# Point mutations in a minibinder against a Strongyloidea galectin

Target, a galectin from Strongyloidea (possibly a single domain of it): MSNVQFSTEIYNPSNPIEVPVKGFTYGQRLRVVLKPTDKKDKKFHINLKNGDDIVVHFNPRLKDEALVFNSFYQGNWQYEERASVVFPFKKNEIYTIEFVATGQNSVTVHLNGMLLYEFKERQSGWSVSSIEVGGDVFIHSIHIG

Starting minibinder, 63 residues: MKFENYDIEDILKGKEVSLSKGREIAKQAKGPVQLFFNKKTGKSYLLDYKTDKEKAKELLKEQ

A model of the two together, with the target as the first chain:
Amino acid sequence: MSNVQFSTEIYNPSNPIEVPVKGFTYGQRLRVVLKPTDKKDKKFHINLKNGDDIVVHFNPRLKDEALVFNSFYQGNWQYEERASVVFPFKKNEIYTIEFVATGQNSVTVHLNGMLLYEFKERQSGWSVSSIEVGGDVFIHSIHIG
Amino acid sequence: MKFENYDIEDILKGKEVSLSKGREIAKQAKGPVQLFFNKKTGKSYLLDYKTDKEKAKELLKEQ
Repeated sequence: MSNVQFSTEIYNPSNPIEVPVKGFTYGQRLRVVLKPTDKKDKKFHINLKNGDDIVVHFNPRLKDEALVFNSFYQGNWQYEERASVVFPFKKNEIYTIEFVATGQNSVTVHLNGMLLYEFKERQSGWSVSSIEVGGDVFIHSIHIG
Repeated sequence: MKFENYDIEDILKGKEVSLSKGREIAKQAKGPVQLFFNKKTGKSYLLDYKTDKEKAKELLKEQ
């Protein structure tokens, strides 16, 4: 039975927050509602993690006006990828960011419904065991399902 | 909605609530609140995420 409801939703989470999950597979979506804040580093991240590894690292950097993607595997950052869209984030505005698990070993990342990037998974056989959100951001809610 | 903390303590221990009521409570809470929806049973639960992370993991496993 397909259910339009998320299986878990967190409102007013702490920052940083790590939410355990039972994978992130085709048909599932992560939605994060957040507001970038005017703090020192002016960057935030959303991570899909497998234990201490990061399968998908999404790192908007407001100082650089860059949407950076990477992975963290066996203690090492891998190679950076950058979305080629015009940098969309402004401080103190609320955004809805969604990660959609595709059936093709990738995650598409959307901002307010607009596709920003497709990140191909780099190590086959990885699963997602948690979601992490942190950085210079006020997190309103996280929805997983 | 009145949940200045006196009704919340019982609900935030993982008691079943309707999905719509749970979202209403969670959106107006002053601290972290997690809403679980079990797709197998159709039941929803609220939990104070900040102070009961082990209960949150337990509820997640039941999904």

The site comprises target residues Gln5 to Ser14 and Ile17 to Lys22, together with Gly145. The binder's first strand pairs with a target strand, with binder Val33, Leu35 and Phe37 forming backbone hydrogen bonds to target Tyr11, Glu9 and Ser7, respectively. The binder's second helix rests on target Tyr11 and supplies a salt bridge from Arg23 to target Glu9. A binder loop reaches target Ile10 and Ile17, and the third helix meets target Pro20 to Lys22.

All structures and binding effects described here are inferred by computation rather than observed. Each design is compared with the template, the best design up to that point, from which it is made.

## Design 1: A26W

Binder Ala26, in the second helix, lies against target Tyr11 and hydrogen-bonds through its backbone to target Asn12. With tryptophan here, the design is inferior by the score. No reliable binding pose is predicted, which suggests that the indole is too large for the space between helix and target.

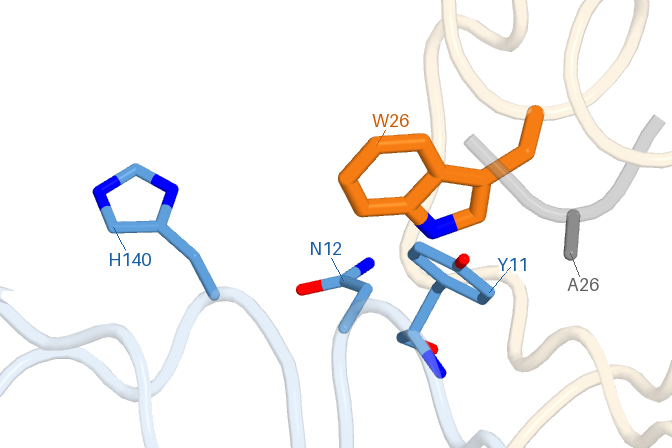
A26W beside target Tyr11, Asn12 and His140, with the old side chain gray, the new one orange and target residues blue. Each close-up shows one of several predicted models, with close polar atoms joined by dashes; the discussion ignores those that don't recur across predictions.

## Design 2: A26F

Phenylalanine replaces the same alanine, next to target Tyr11 and Asn12. By the score, the result is inferior to the template. The binder's placement becomes uncertain, probably because even a single ring needs more room than the methyl group occupies.

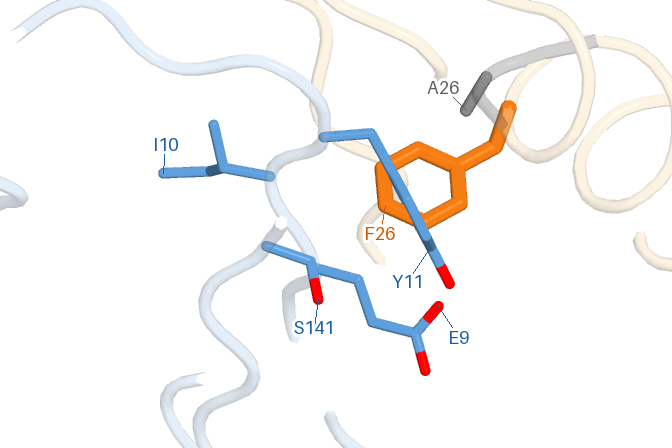
A26F superimposed on the template's pose, with target Glu9, Ile10, Tyr11 and Ser141.

## Design 3: K61E

Binder Lys61, in the third helix, makes a backbone hydrogen bond to target Lys22 and is mutated to glutamate. This design is superior by the score and becomes the template. Glu61 only grazes Lys22, so direct contacts do not explain the gain. A negative charge may simply suit the surroundings of the target lysine better than another positive one.

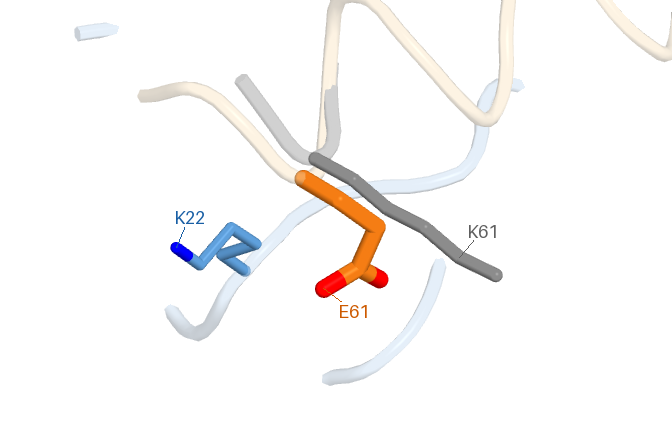
K61E beside target Lys22.

## Design 4: D52F

Binder Asp52, a loop residue with no consistent target contact, becomes phenylalanine. The design is far inferior by the score, and the complex cannot be modelled with confidence. No lost contact of Asp52 accounts for this. Aspartate often stabilizes turns, so the mutation may disturb the loop itself.

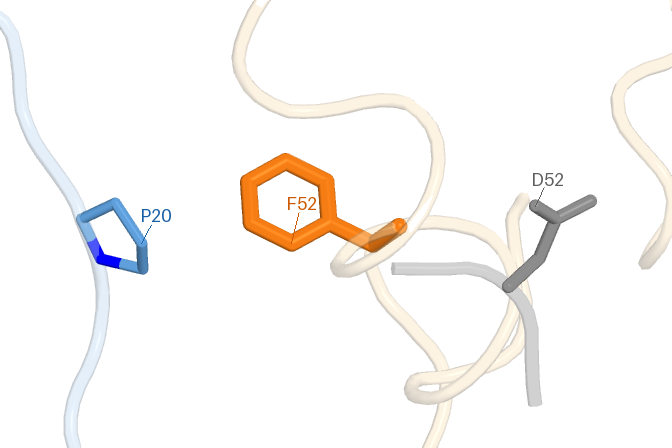
D52F superimposed on the template's pose, with target Pro20.

## Design 5: A26L

Leucine takes the place of binder Ala26, which touches target Tyr11 and Asn12. The outcome is markedly inferior by the score. No dependable pose emerges. Since an aliphatic side chain fails as the aromatic ones do, size is the likely obstacle.

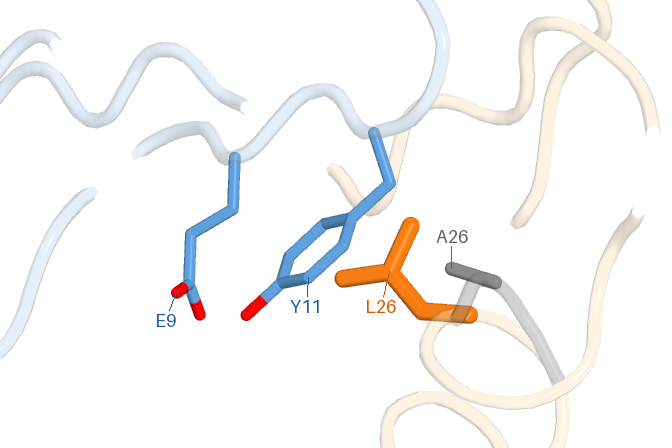
A26L with target Glu9 and Tyr11.

## Design 6: K50S

Binder Lys50, in a loop, brushes target Ser14 and is shortened to serine. The design is comparable by the score, and the template is retained. Ser50 has no persistent target contact, suggesting that the lysine's marginal one contributes little.

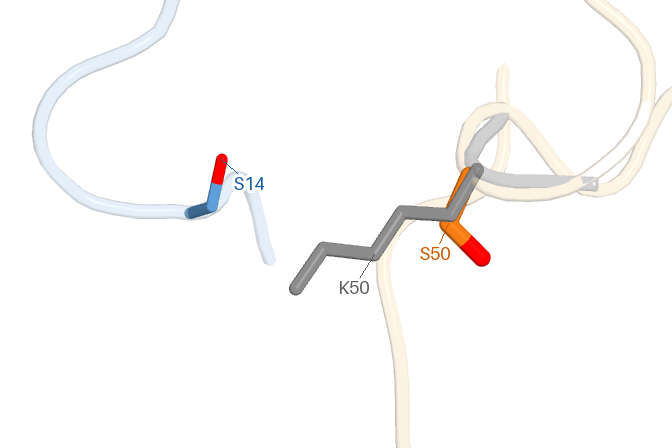
K50S near target Ser14.

## Design 7: A26F

Phenylalanine again replaces binder Ala26 beside target Tyr11 and Asn12, now in the template carrying K61E. This design is far inferior by the score. Its pose is again unresolved, consistent with crowding that a charge change on another helix cannot relieve.

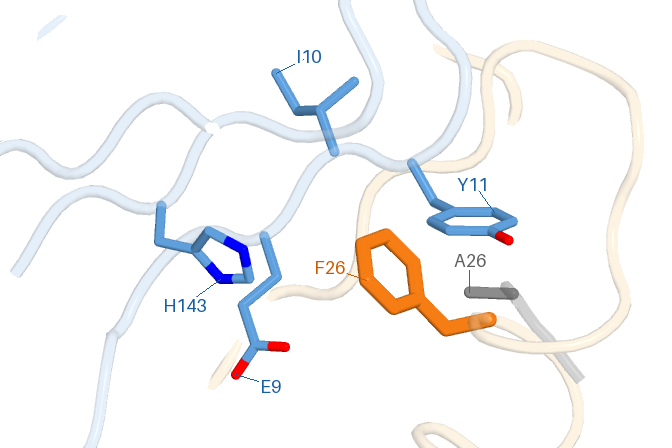
A26F with target Glu9, Ile10, Tyr11 and His143.

## Design 8: L60V

Binder Leu60, in the third helix, nestles against target Pro20, Val21 and Lys22. Mutation to valine gives a design that is greatly inferior by the score. The binder is no longer placed reliably. Valine is shorter and less favorable in helices, so it may both fall short of this patch and weaken the helix.

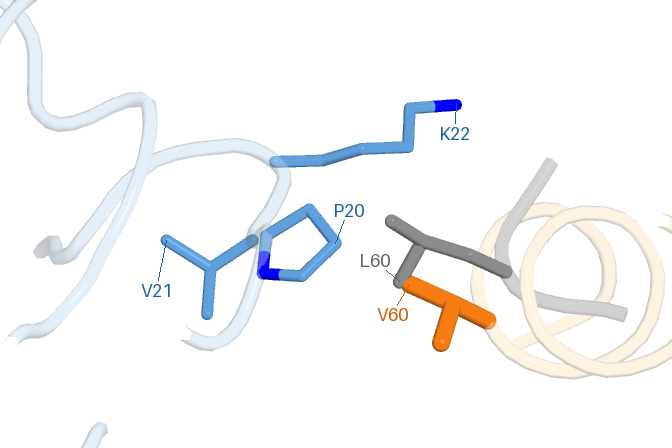
L60V with target Pro20, Val21 and Lys22.

## Design 9: L60H

Histidine replaces the same leucine over target Pro20, Val21 and Lys22. The design proves inferior by the score. His60 retains only the contact with Lys22, and binder Gln63 loses its hydrogen bond to the backbone of target Ser7. A flat, polar ring probably fits the nonpolar proline and valine less well than leucine does.

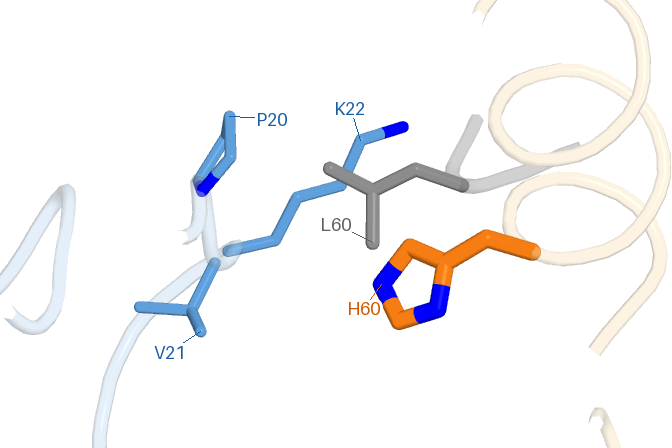
L60H with target Pro20, Val21 and Lys22.

## Design 10: L35R

Binder Leu35, in the first strand, pairs backbone to backbone with target Glu9 and also leans on that residue. Arginine here is inferior by the score. Yet Arg35 preserves the pairing and adds a salt bridge to Glu9, a hydrogen bond to the backbone of target Phe6 and a backbone hydrogen bond to target Thr8. These gains may not repay the loss of leucine's packing and the cost of desolvating a charge, particularly as Glu9 already has a partner in binder Arg23.

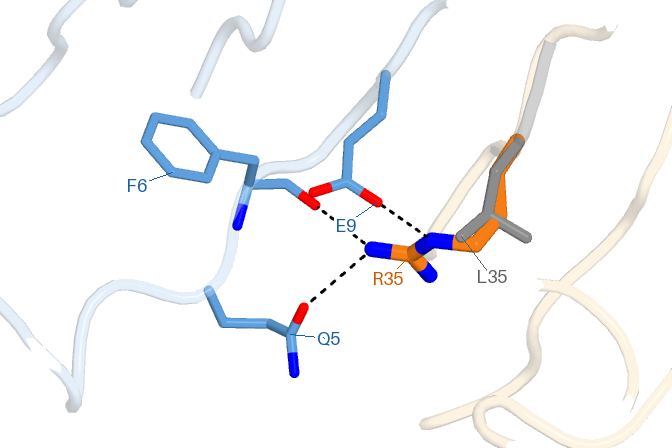
L35R with target Gln5, Phe6 and Glu9.

## Design 11: K39Q

Binder Lys39, a loop residue in light contact with target Gln5, Ser7 and Gly145, becomes glutamine. By the score, this design is inferior. Gln39 skims only Gln5, and binder Phe37 no longer rests against target Ser7. The lysine may steady this end of the interface, perhaps through attraction to the terminal carboxylate of Gly145 in the modelled chain.

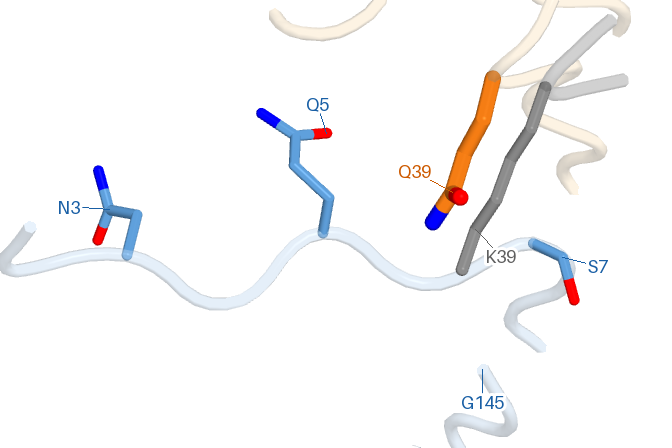
K39Q with target Asn3, Gln5, Ser7 and Gly145.

## Design 12: Y49F

Binder Tyr49 extends from a loop onto target Ile10 and Ile17 and hydrogen-bonds to the backbone of target Glu18. Mutation to phenylalanine removes its hydroxyl. The design is far superior by the score and becomes the template, with K61E retained. Phe49 loses the hydrogen bond but keeps both isoleucine contacts and gains target Val19. Without a hydroxyl to accommodate, the ring probably settles more fully into this hydrophobic patch.

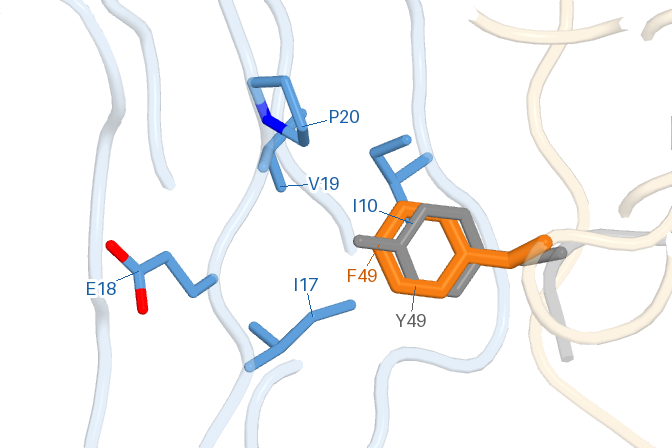
Y49F with target Ile10, Ile17, Glu18, Val19 and Pro20.

## Design 13: N5G

Glycine replaces binder Asn5, a loop residue that makes no lasting contact with the target. The score is essentially unchanged, and the mutation is not carried forward. Gly5 also stays off the interface, where added flexibility appears to be tolerated.

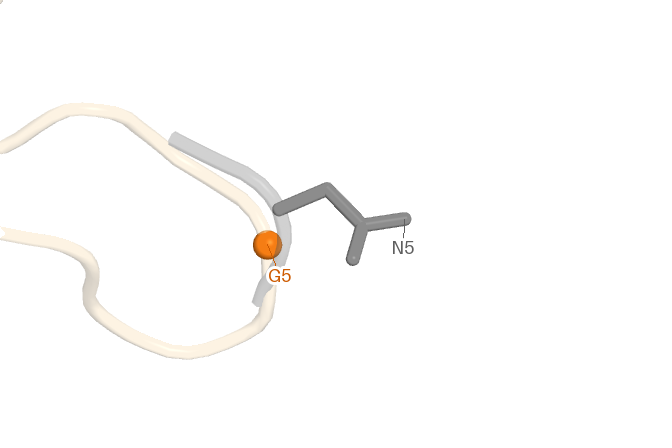
N5G, with no target residue close enough to draw.

## Design 14: D52F

Binder Asp52, still without a stable target contact, is mutated to phenylalanine in the template containing Y49F. The result is far inferior by the score. Once more no convincing pose is found, supporting the inference that this loop needs the aspartate or tolerates a bulky hydrophobic group poorly.

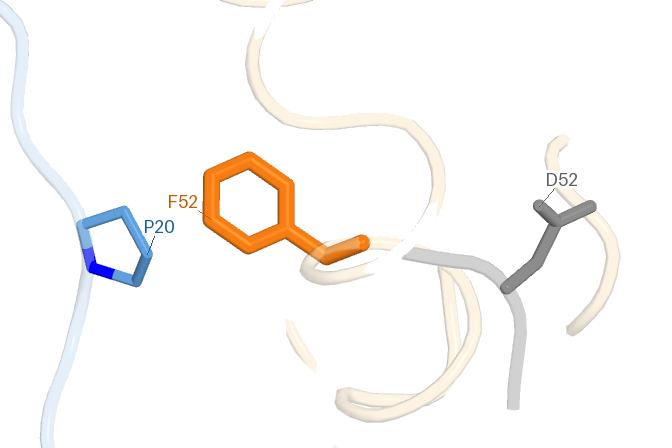
D52F overlaid on the template's pose, with target Pro20.

## Design 15: P32A

Binder Pro32, in the loop before the first strand, sits against target Asn12, Pro13 and Ser14. With alanine, the design is about equal by the score, so the template stands. Ala32 trades that packing for a hydrogen bond between its backbone and that of Asn12, and the two changes may roughly cancel.

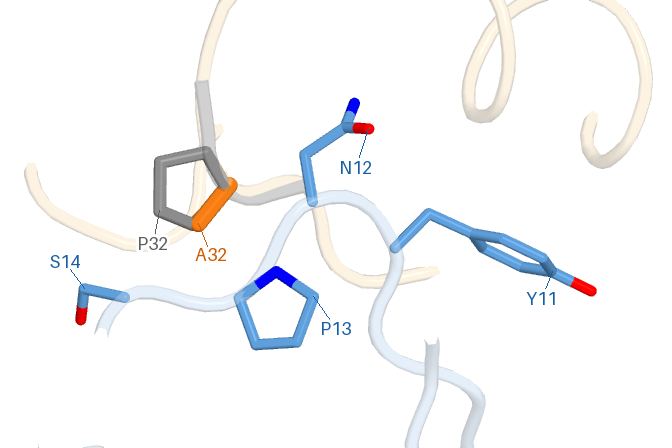
P32A with target Tyr11, Asn12, Pro13 and Ser14.

## Design 16: E4K

Lysine reverses the charge of binder Glu4, a loop residue with no regular target partner. By the score, the design is level with the template, which is kept. Lys4 likewise finds no partner, so charge here seems to matter little.

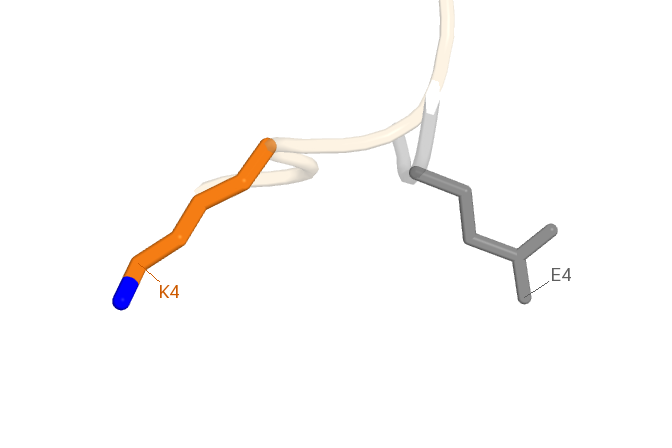
E4K with the template binder overlaid on the new pose and no target residue close enough to draw.

## Design 17: L47Y

Binder Leu47, in the second strand, has no sustained target contact and becomes tyrosine. The design is strongly inferior by the score and lacks a trustworthy pose. Interface contacts offer no explanation, but the larger, more polar side chain may disrupt the binder's own packing.

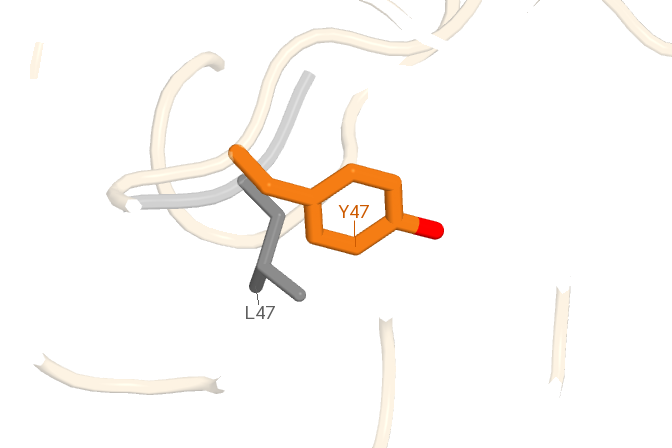
L47Y, with no target residue near enough to show.

## Design 18: T51I

Isoleucine replaces binder Thr51, a loop residue that does not steadily engage the target. By the score, this design is far inferior. Ile51 does not engage the target either, leaving the result unexplained by contacts. The threonine hydroxyl may help shape the loop that presents binder Phe49.

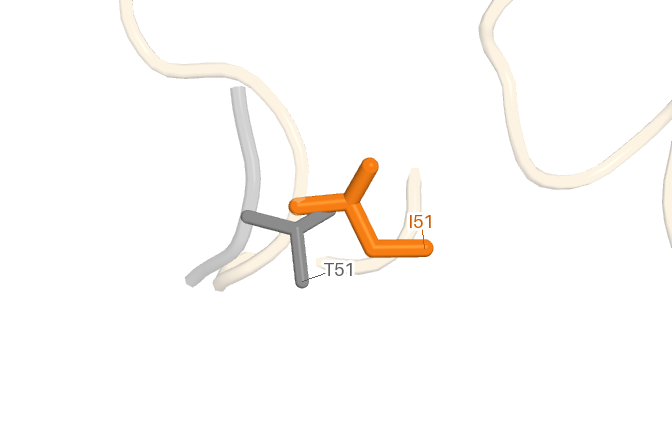
T51I, with no target residue within drawing distance.

## Final design

The best design carries K61E and Y49F. It is far superior to the starting design by the score, and its interface is predicted with confidence. In this model, binder Glu61 makes a backbone hydrogen bond to target Lys22, and binder Lys39 hydrogen-bonds to the backbone of target Gln5.

Final sequence: MKFENYDIEDILKGKEVSLSKGREIAKQAKGPVQLFFNKKTGKSYLLDFKTDKEKAKELLEEQ

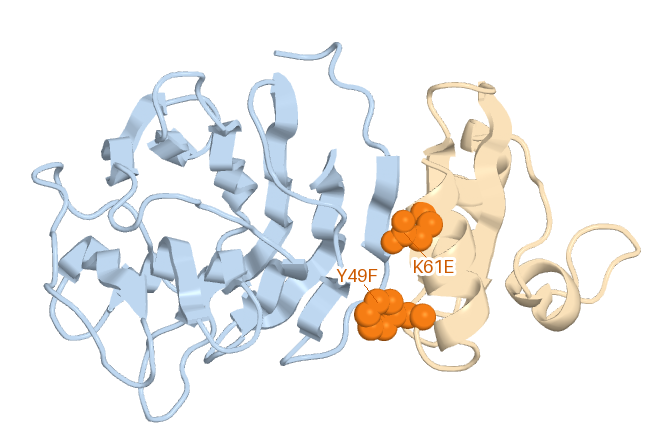
The final complex, with the target pale blue, the binder pale orange and the side chains changed by Y49F and K61E as orange spheres.

## What this target wants from a binder

The predictions favor a binder strand, here Val33 to Phe37, paired with target Ser7 to Tyr11 and supported by closely fitting nonpolar side chains. Phenylalanine is preferred to tyrosine at binder position 49, against target Ile10, Ile17 and Val19. Leucine is preferred to valine or histidine at binder position 60, against target Pro20 to Lys22, and to arginine at position 35, despite arginine's additional polar contacts. Binder position 26, facing target Tyr11, favors the small alanine over every larger residue tried.

At the edges, the predictions favor glutamate at binder position 61, near target Lys22, and lysine at position 39, near target Gln5. Binder positions 4, 5, 32 and 50 each tolerate the one mutation tested. Besides bulk at position 26, the predictions argue against L47Y, T51I and D52F. The original residues there make no steady target contact, but they may maintain the shape on which the modelled interface depends.